Variants of a minibinder against hydroxymyristoyl-ACP dehydratase

The target is hydroxymyristoyl-ACP dehydratase from Rhodanobacteraceae.

Target sequence: MNPVHAFTIDAGHPAFAGHFPGHPIAPGVLLLQHVADALRAVAGERMTGVPEAKFIQPLLPGESASVTLAGGEGRWKFTVARGSDVLVRGSVTGSAA

Starting binder sequence: MIKIEYFDINFKGLIYKVKLKFDGEDYIPTILFPETGKTQPPIYSDKEPAILGIKQLVELLNQ

In silico complex, binder last:
Amino acid sequence: MNPVHAFTIDAGHPAFAGHFPGHPIAPGVLLLQHVADALRAVAGERMTGVPEAKFIQPLLPGESASVTLAGGEGRWKFTVARGSDVLVRGSVTGSAA
Amino acid sequence: MIKIEYFDINFKGLIYKVKLKFDGEDYIPTILFPETGKTQPPIYSDKEPAILGIKQLVELLNQ
């Protein structure tokens, strides 16, 4: 599968300050925001639900990741990966935006 | 020890029914309604980030 959306969360992103002191990691919703952005870009769909999301490894400040999507017509499997390392995988639902 | 809580989140006049399970290590939330099927917010080891994550996901799904 080819990535459809690559992103980097800058080390200065305000989400890290409170999440968590001494152990900054990207909040899971920030990763899901990028899944939502990828769905809109690839298919013109608004993400309407997340039936399954398994958070496997954290994304750290300054790291890059990519979103891949497979499926169509409102039913999609997704992966968020840092290179070959899967960080999140699951499924989302969408509807035409 | 497993603990399960149920509570509501009000967002823009809609009531989202939430199940929050603690399995002894992590808080595992599920949004049950009003969405068809369940939706899985992020899992955290602390309760406050888990609740914040539920609210943030509700906001994300409504943009």

All structures and changes in binding described here are computed predictions, and none is a laboratory measurement.

1. The swap Y44M, on the binder's fourth strand, weakens predicted binding. In the starting design, Y44 lies against target H19 and F20 and forms hydrogen bonds with H19 and the backbone of target G28. The mutant cannot be placed on the target with confidence. Methionine has neither the ring nor the hydroxyl of tyrosine, which may explain the loss. The starting design remains the incumbent.

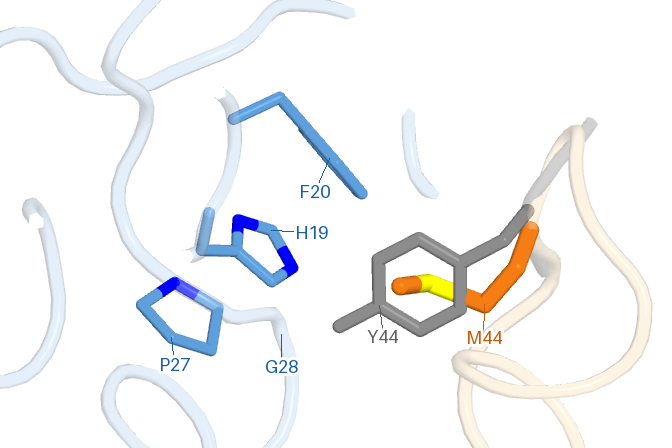
Y44M is laid onto the earlier design's pose, with the old side chain in gray, the new one in orange and target H19, F20, P27 and G28 in blue. These views use one predicted model apiece and draw its polar contacts as dashes; the text counts only contacts that most of the models share.

2. Y44I, at the same position, is expected to give a weaker binder. Again no reliable binding arrangement emerges. Isoleucine is hydrophobic, but its short, branched side chain cannot reproduce the tyrosine's hydrogen bonds to target H19 and G28, suggesting that hydrophobic character alone is not enough here. Y44 stays.

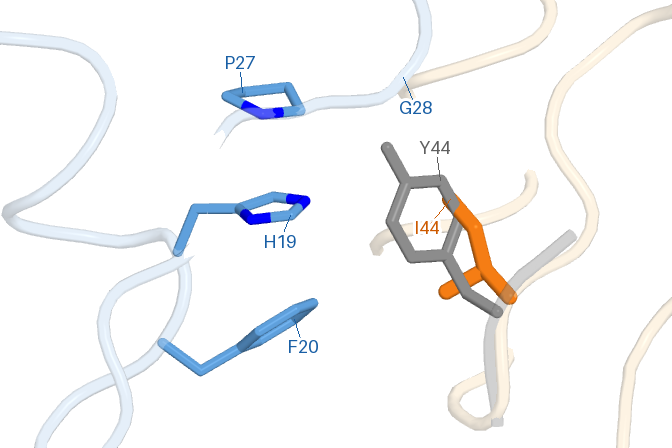
Y44I is laid onto the earlier design's pose beside target H19, F20, P27 and G28.

3. With P41K, also on the fourth strand, predicted binding is far stronger. The proline has no consistent contact with the target, whereas the backbone of K41 hydrogen-bonds to the backbone of target V50 and A53. Proline lacks an amide hydrogen and fits poorly into a regular strand, so removing it probably lets this segment pair with the target's strand. The binder also shifts. Its T39 lets go of target V50, and its Q40 exchanges a backbone-to-backbone bond with V50 for another hydrogen bond to that backbone while gaining contact with target G49. Binder D26, in a loop, forms a salt bridge with target K54. This mutant becomes the incumbent.

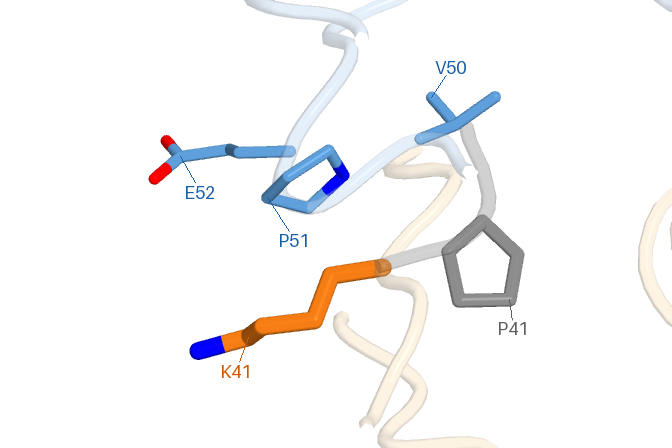
P41K is shown with target V50, P51 and E52, with the old binder laid onto the new pose.

4. Y44M, now made alongside K41, is predicted to be very harmful. In the shifted incumbent, binder Y44 rests against target F55, and with methionine the binder's placement becomes uncertain. The tyrosine seems to matter even with a different partner, perhaps because a rigid ring supports the phenylalanine better than a flexible chain does. The swap is dropped.

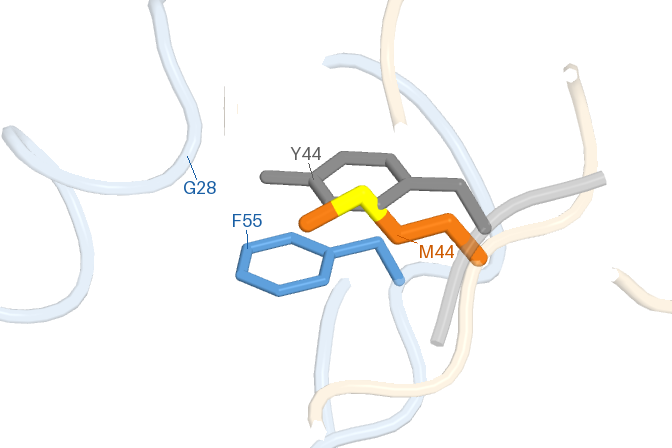
Y44M is shown with target G28 and F55.

5. G53K, in the binder's helix, makes predicted binding far weaker. The glycine only grazes target V29, and the mutant has no dependable placement from which to read new contacts. Glycine may be useful here because it takes up so little room, leaving space that a side chain would crowd. The incumbent keeps G53.

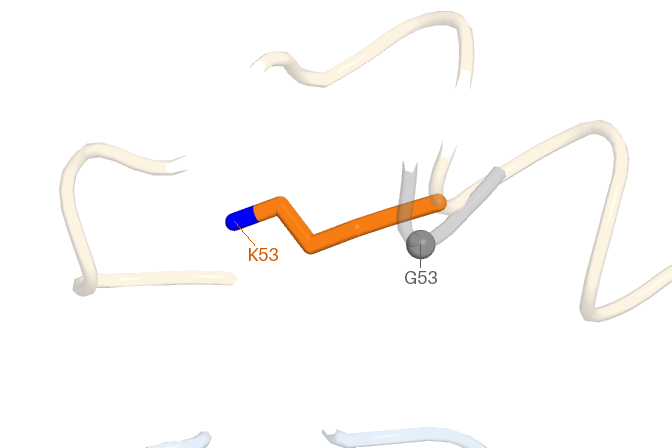
G53K is shown with no target residue close enough to be drawn.

6. The P49E mutant, altered early in the binder's helix, is expected to be a stronger binder. Both proline and glutamate lie against F20 in a target loop, and binder L52 loses its own contact with F20, so the contacts do not explain the gain. A less constrained backbone or the longer, charged side chain could contribute. E49 is carried forward with K41 in the new incumbent.

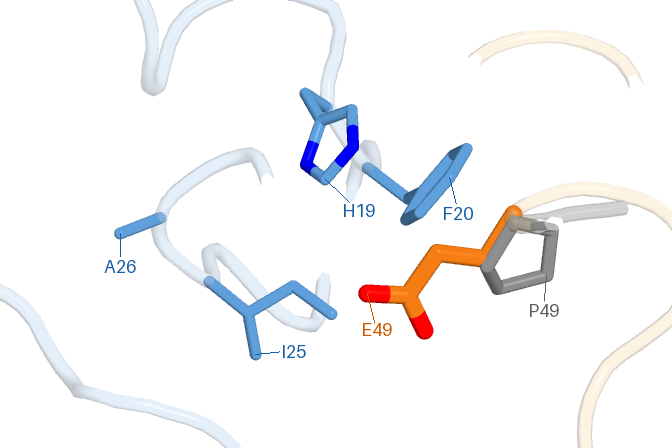
P49E is shown among target H19, F20, I25 and A26.

7. Q40N, on the fourth strand, leaves predicted binding about the same. Asparagine keeps the contact with target V50 and the hydrogen bond to its backbone, but no longer reaches target G49. Binder L61 also loses contact with target T48. The shorter amide appears to do the essential work of the longer one, but it brings no advantage and Q40 stays.

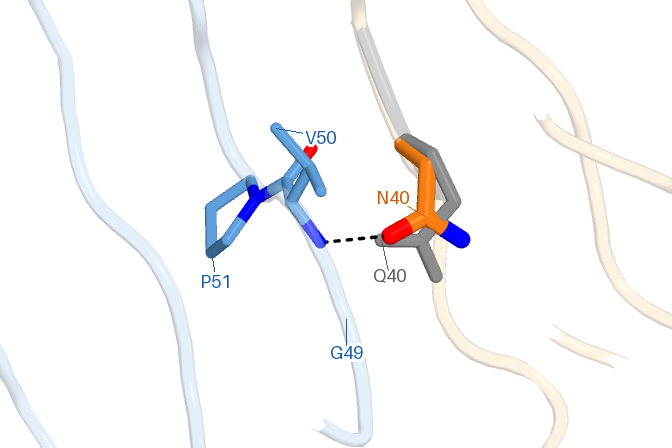
Q40N is shown beside target G49, V50 and P51.

8. In the design carrying K41 and E49, Y44M is predicted to be harmful. This time the methionine can be placed, and it touches target F55 as the tyrosine does, while binder L52 loses contact with target H19. Simply reaching F55 seems insufficient. A preference for the flat, rigid tyrosine ring would fit this result and the earlier swaps at this position. The incumbent is unchanged.

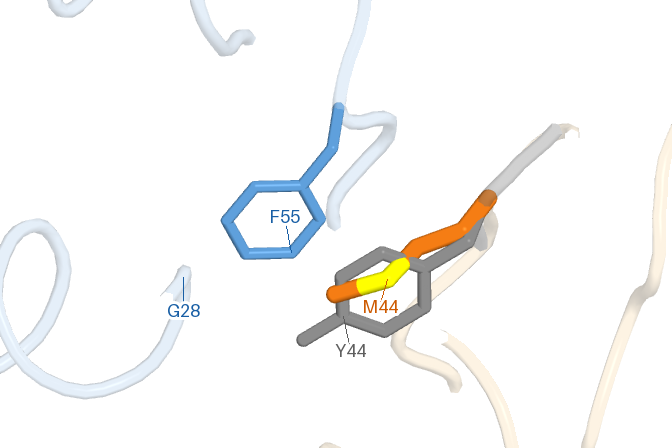
Y44M is shown next to target G28 and F55.

9. Predicted binding is far weaker with P42W, on the fourth strand. The proline only brushes target A53 and F55. Tryptophan presses against both, reaches target L32, V50 and E52, and hydrogen-bonds to the V50 backbone. The binder moves, gaining backbone hydrogen bonds from its K41 to target P51 and from its S45 to target F55, plus contact between its E49 and target I25. Meanwhile binder Q40 loses its hold on target G49 and V50. The large ring may force a less favorable fit despite the added contacts. The swap is not kept.

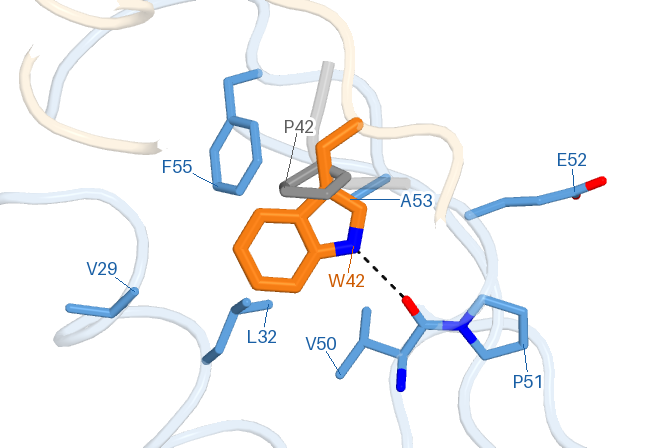
P42W is shown with target V29, L32, V50, P51, E52, A53 and F55.

10. E49S, in the helix, is expected to make a weaker binder. Glutamate lies against target F20, whereas serine makes only glancing contact. The longer side chain probably offers the ring more surface, and the result suggests that avoiding proline is not all that matters at this position. E49 is retained.

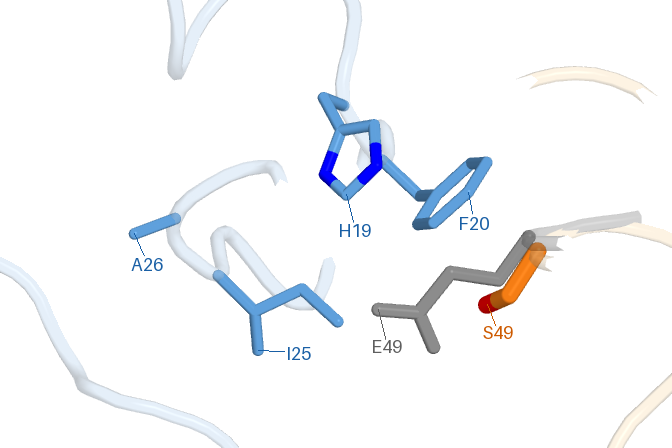
E49S is shown among target H19, F20, I25 and A26.

11. The neighboring helix swap E48K is predicted to be harmless, with no gain either. Glutamate and lysine both rest against target F20. Since reversing the charge makes so little difference, the contact probably depends on the hydrocarbon stretch the two side chains share. The incumbent keeps E48.

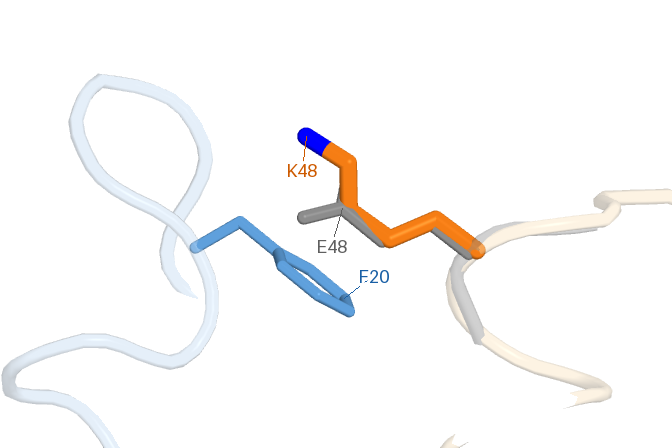
E48K is shown beside target F20.

12. G53A, in the helix, gives far weaker predicted binding. As with lysine, the glycine's faint contact with target V29 gives way to a complex that cannot be modelled with confidence. Alanine adds only a methyl group and normally suits a helix, so the two swaps together suggest that there is no room for a side chain. The contacts do not show whether the crowding would be against the target or within the binder. G53 stays.

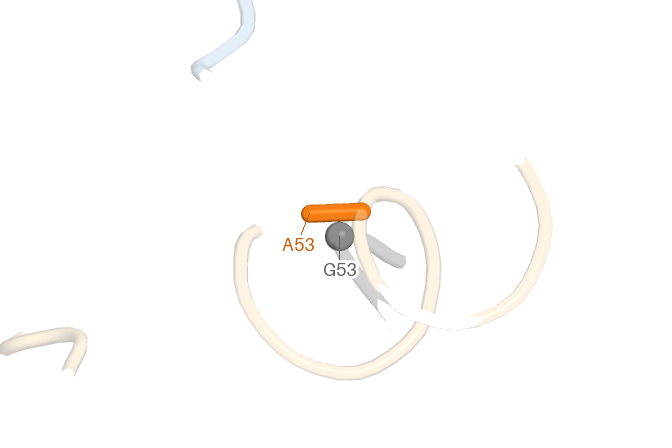
G53A is shown with no target residue near enough to appear.

13. K41E, on the fourth strand, is predicted to be harmful. Glutamate preserves the backbone hydrogen bonds to target V50 and A53, but binder I43 loses contact with target E52. A negative side chain may repel that nearby glutamate, where lysine would complement it. Position 41 thus appears to contribute through its charge as well as its backbone, and K41 is kept.

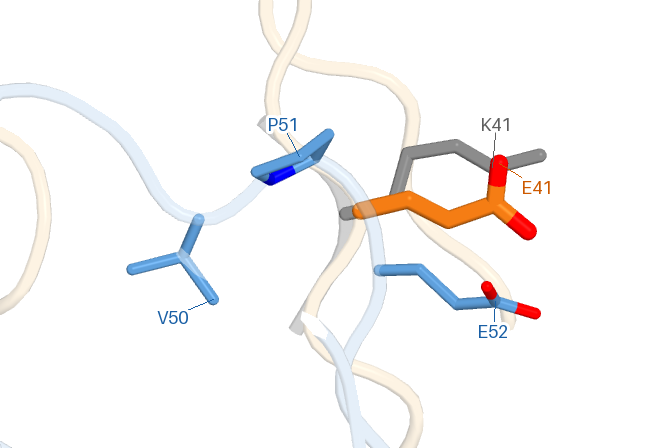
K41E is shown with target V50, P51 and E52.

14. P42L, on the same strand, is predicted to be helpful. Where proline only skims target A53 and F55, leucine settles against F55. Next to it, binder K41 now lies along target E52 and forms a salt bridge with it. Leucine seems large enough to use this hydrophobic space without displacing the binder as tryptophan does, and losing the proline may also relax the strand. The mutant, carrying K41, L42 and E49, becomes the incumbent.

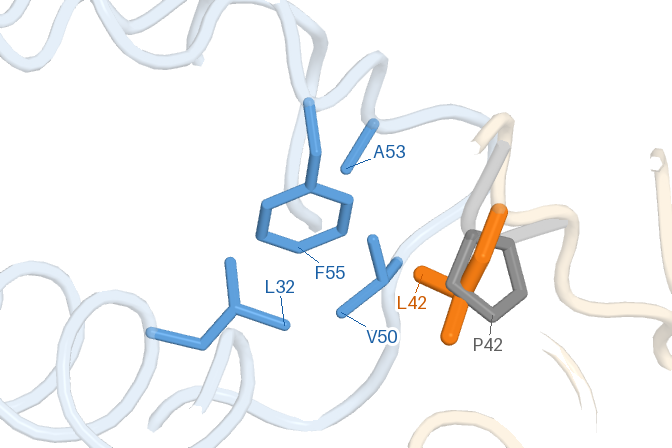
P42L is shown with target L32, V50, A53 and F55.

15. With L60V, late in the binder's helix, predicted binding is weaker. Leucine spans V29, L32 and Q33 on a target helix and M47 on a target strand. Valine keeps V29 and Q33 but loses L32 and M47, so it is probably too short to cover this largely hydrophobic patch. L60 remains in the incumbent.

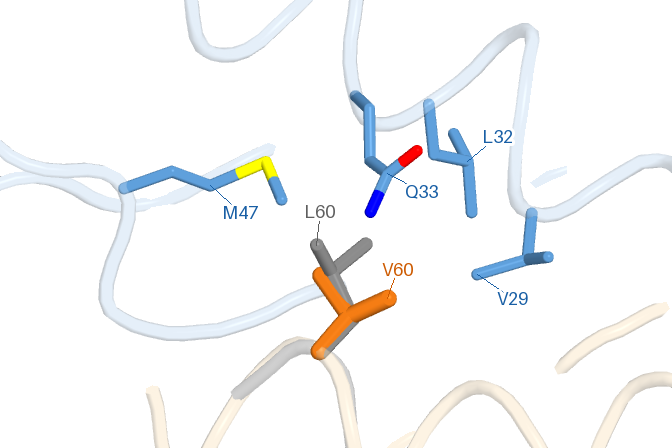
L60V is shown against target V29, L32, Q33 and M47.

16. The fourth-strand mutant I43R is expected to be a far weaker binder. Isoleucine pairs its backbone with target A53 and F55 and lays its side chain against target E52 and K54. Arginine keeps the pairing and the K54 contact but loses E52. The salt bridges from binder D26 to target K54 and from binder K41 to target E52 disappear, along with K41's close contact with E52. A long, positive side chain plausibly disturbs these charge pairs, while a compact, neutral one fits between them. I43 stays.

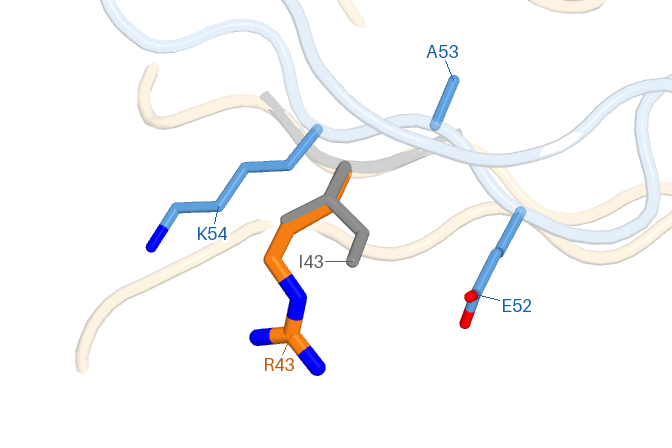
I43R is shown beside target E52, A53 and K54.

17. L52V, in the helix, makes no real difference to predicted binding. The leucine is only in faint contact with target H19, and valine rests against target F20 instead. Farther along the helix, binder L57 loses contact with target V50. The gain and loss may offset each other, or both may be minor. The incumbent keeps L52.

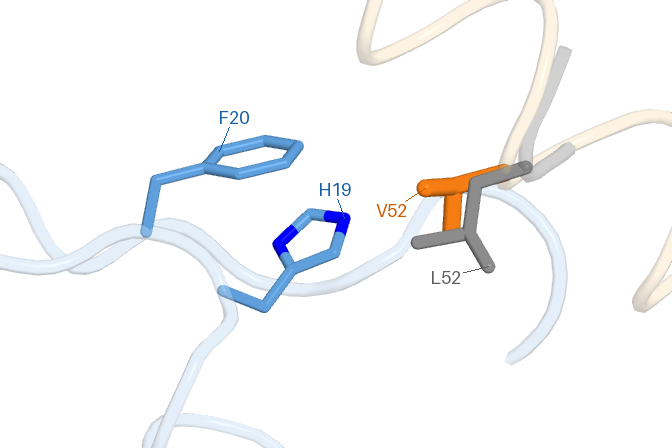
L52V is shown with target H19 and F20.

18. The L52K mutant is expected to bind about as well as the incumbent. Lysine makes fuller contact with target H19 than leucine does and hydrogen-bonds to the backbone of target G18, while binder L60 loses contact with target V29. With leucine, valine and lysine all faring alike, position 52 appears tolerant, and an extra hydrogen bond there need not add anything overall. The swap is not carried forward.

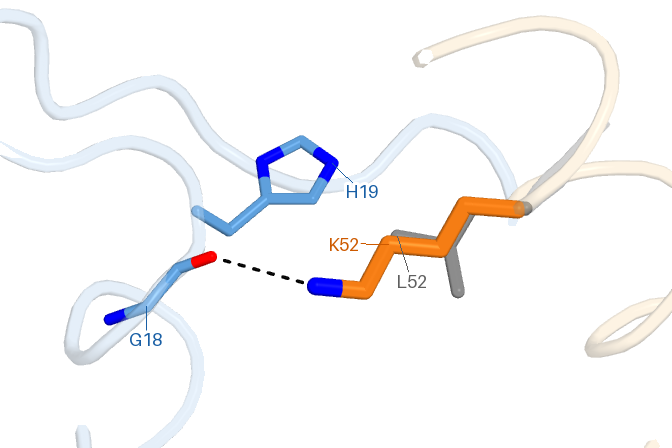
L52K is shown with target G18 and H19.

19. Predicted binding is essentially unchanged by L60F, in the helix. Phenylalanine gives up the leucine's contact with target V29 but keeps target L32, Q33 and M47. Set beside the valine mutant, this suggests that reaching L32 and M47 matters more than touching V29. The incumbent keeps L60.

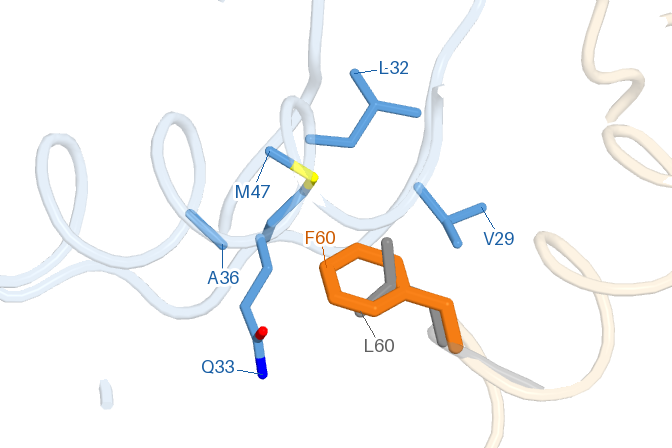
L60F is shown against target V29, L32, Q33, A36 and M47.

The best design overall is mutant 14, which carries P41K, P42L and P49E. Its predicted binding is far stronger than that of the starting design, and its interface is modelled with confidence.

Final binder sequence: MIKIEYFDINFKGLIYKVKLKFDGEDYIPTILFPETGKTQKLIYSDKEEAILGIKQLVELLNQ

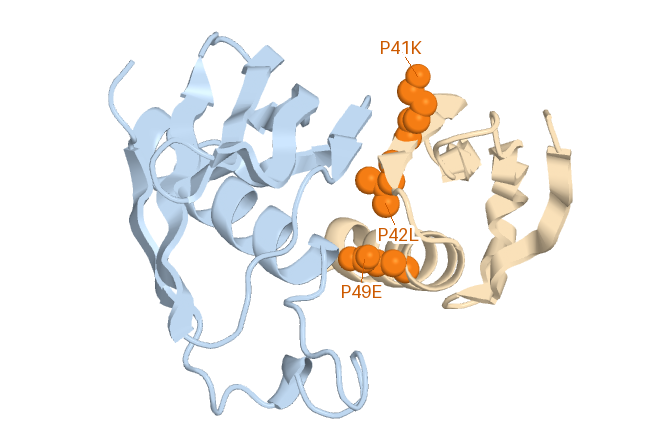
The whole final complex is shown with the target in pale blue, the binder in pale orange and the side chains changed by P41K, P42L and P49E as orange spheres.

The predictions favor a binder whose strand pairs with the target's backbone from V50 to F55. Binder positions 41 and 43 make that pairing, supported by an amide side chain, glutamine or asparagine, at 40. Lysine is preferred at 41, where it can meet target E52. A compact hydrophobic residue such as isoleucine suits 43, leaving both that salt bridge and the one between binder D26 and target K54 intact. Target F55 is best served by leucine at binder position 42 and tyrosine at 44.

Along the binder's helix, the predictions favor glycine at 53 and a hydrophobic side chain at 60, leucine or phenylalanine, that is long enough to reach target L32 and M47. Glutamate at 49 is the best of the residues tried there against target F20, while binder positions 48 and 52 tolerate changes in charge. Binder Q56 contacts target V29, binder L57 contacts target V50, and binder L61 contacts target T48 and G49, but no swap tests their importance.

The choices predicted to be unfavorable in the binder are proline at 41, 42 or 49, glutamate at 41, tryptophan at 42, arginine at 43, methionine or isoleucine at 44, serine at 49, valine at 60, and even a side chain as small as alanine at 53.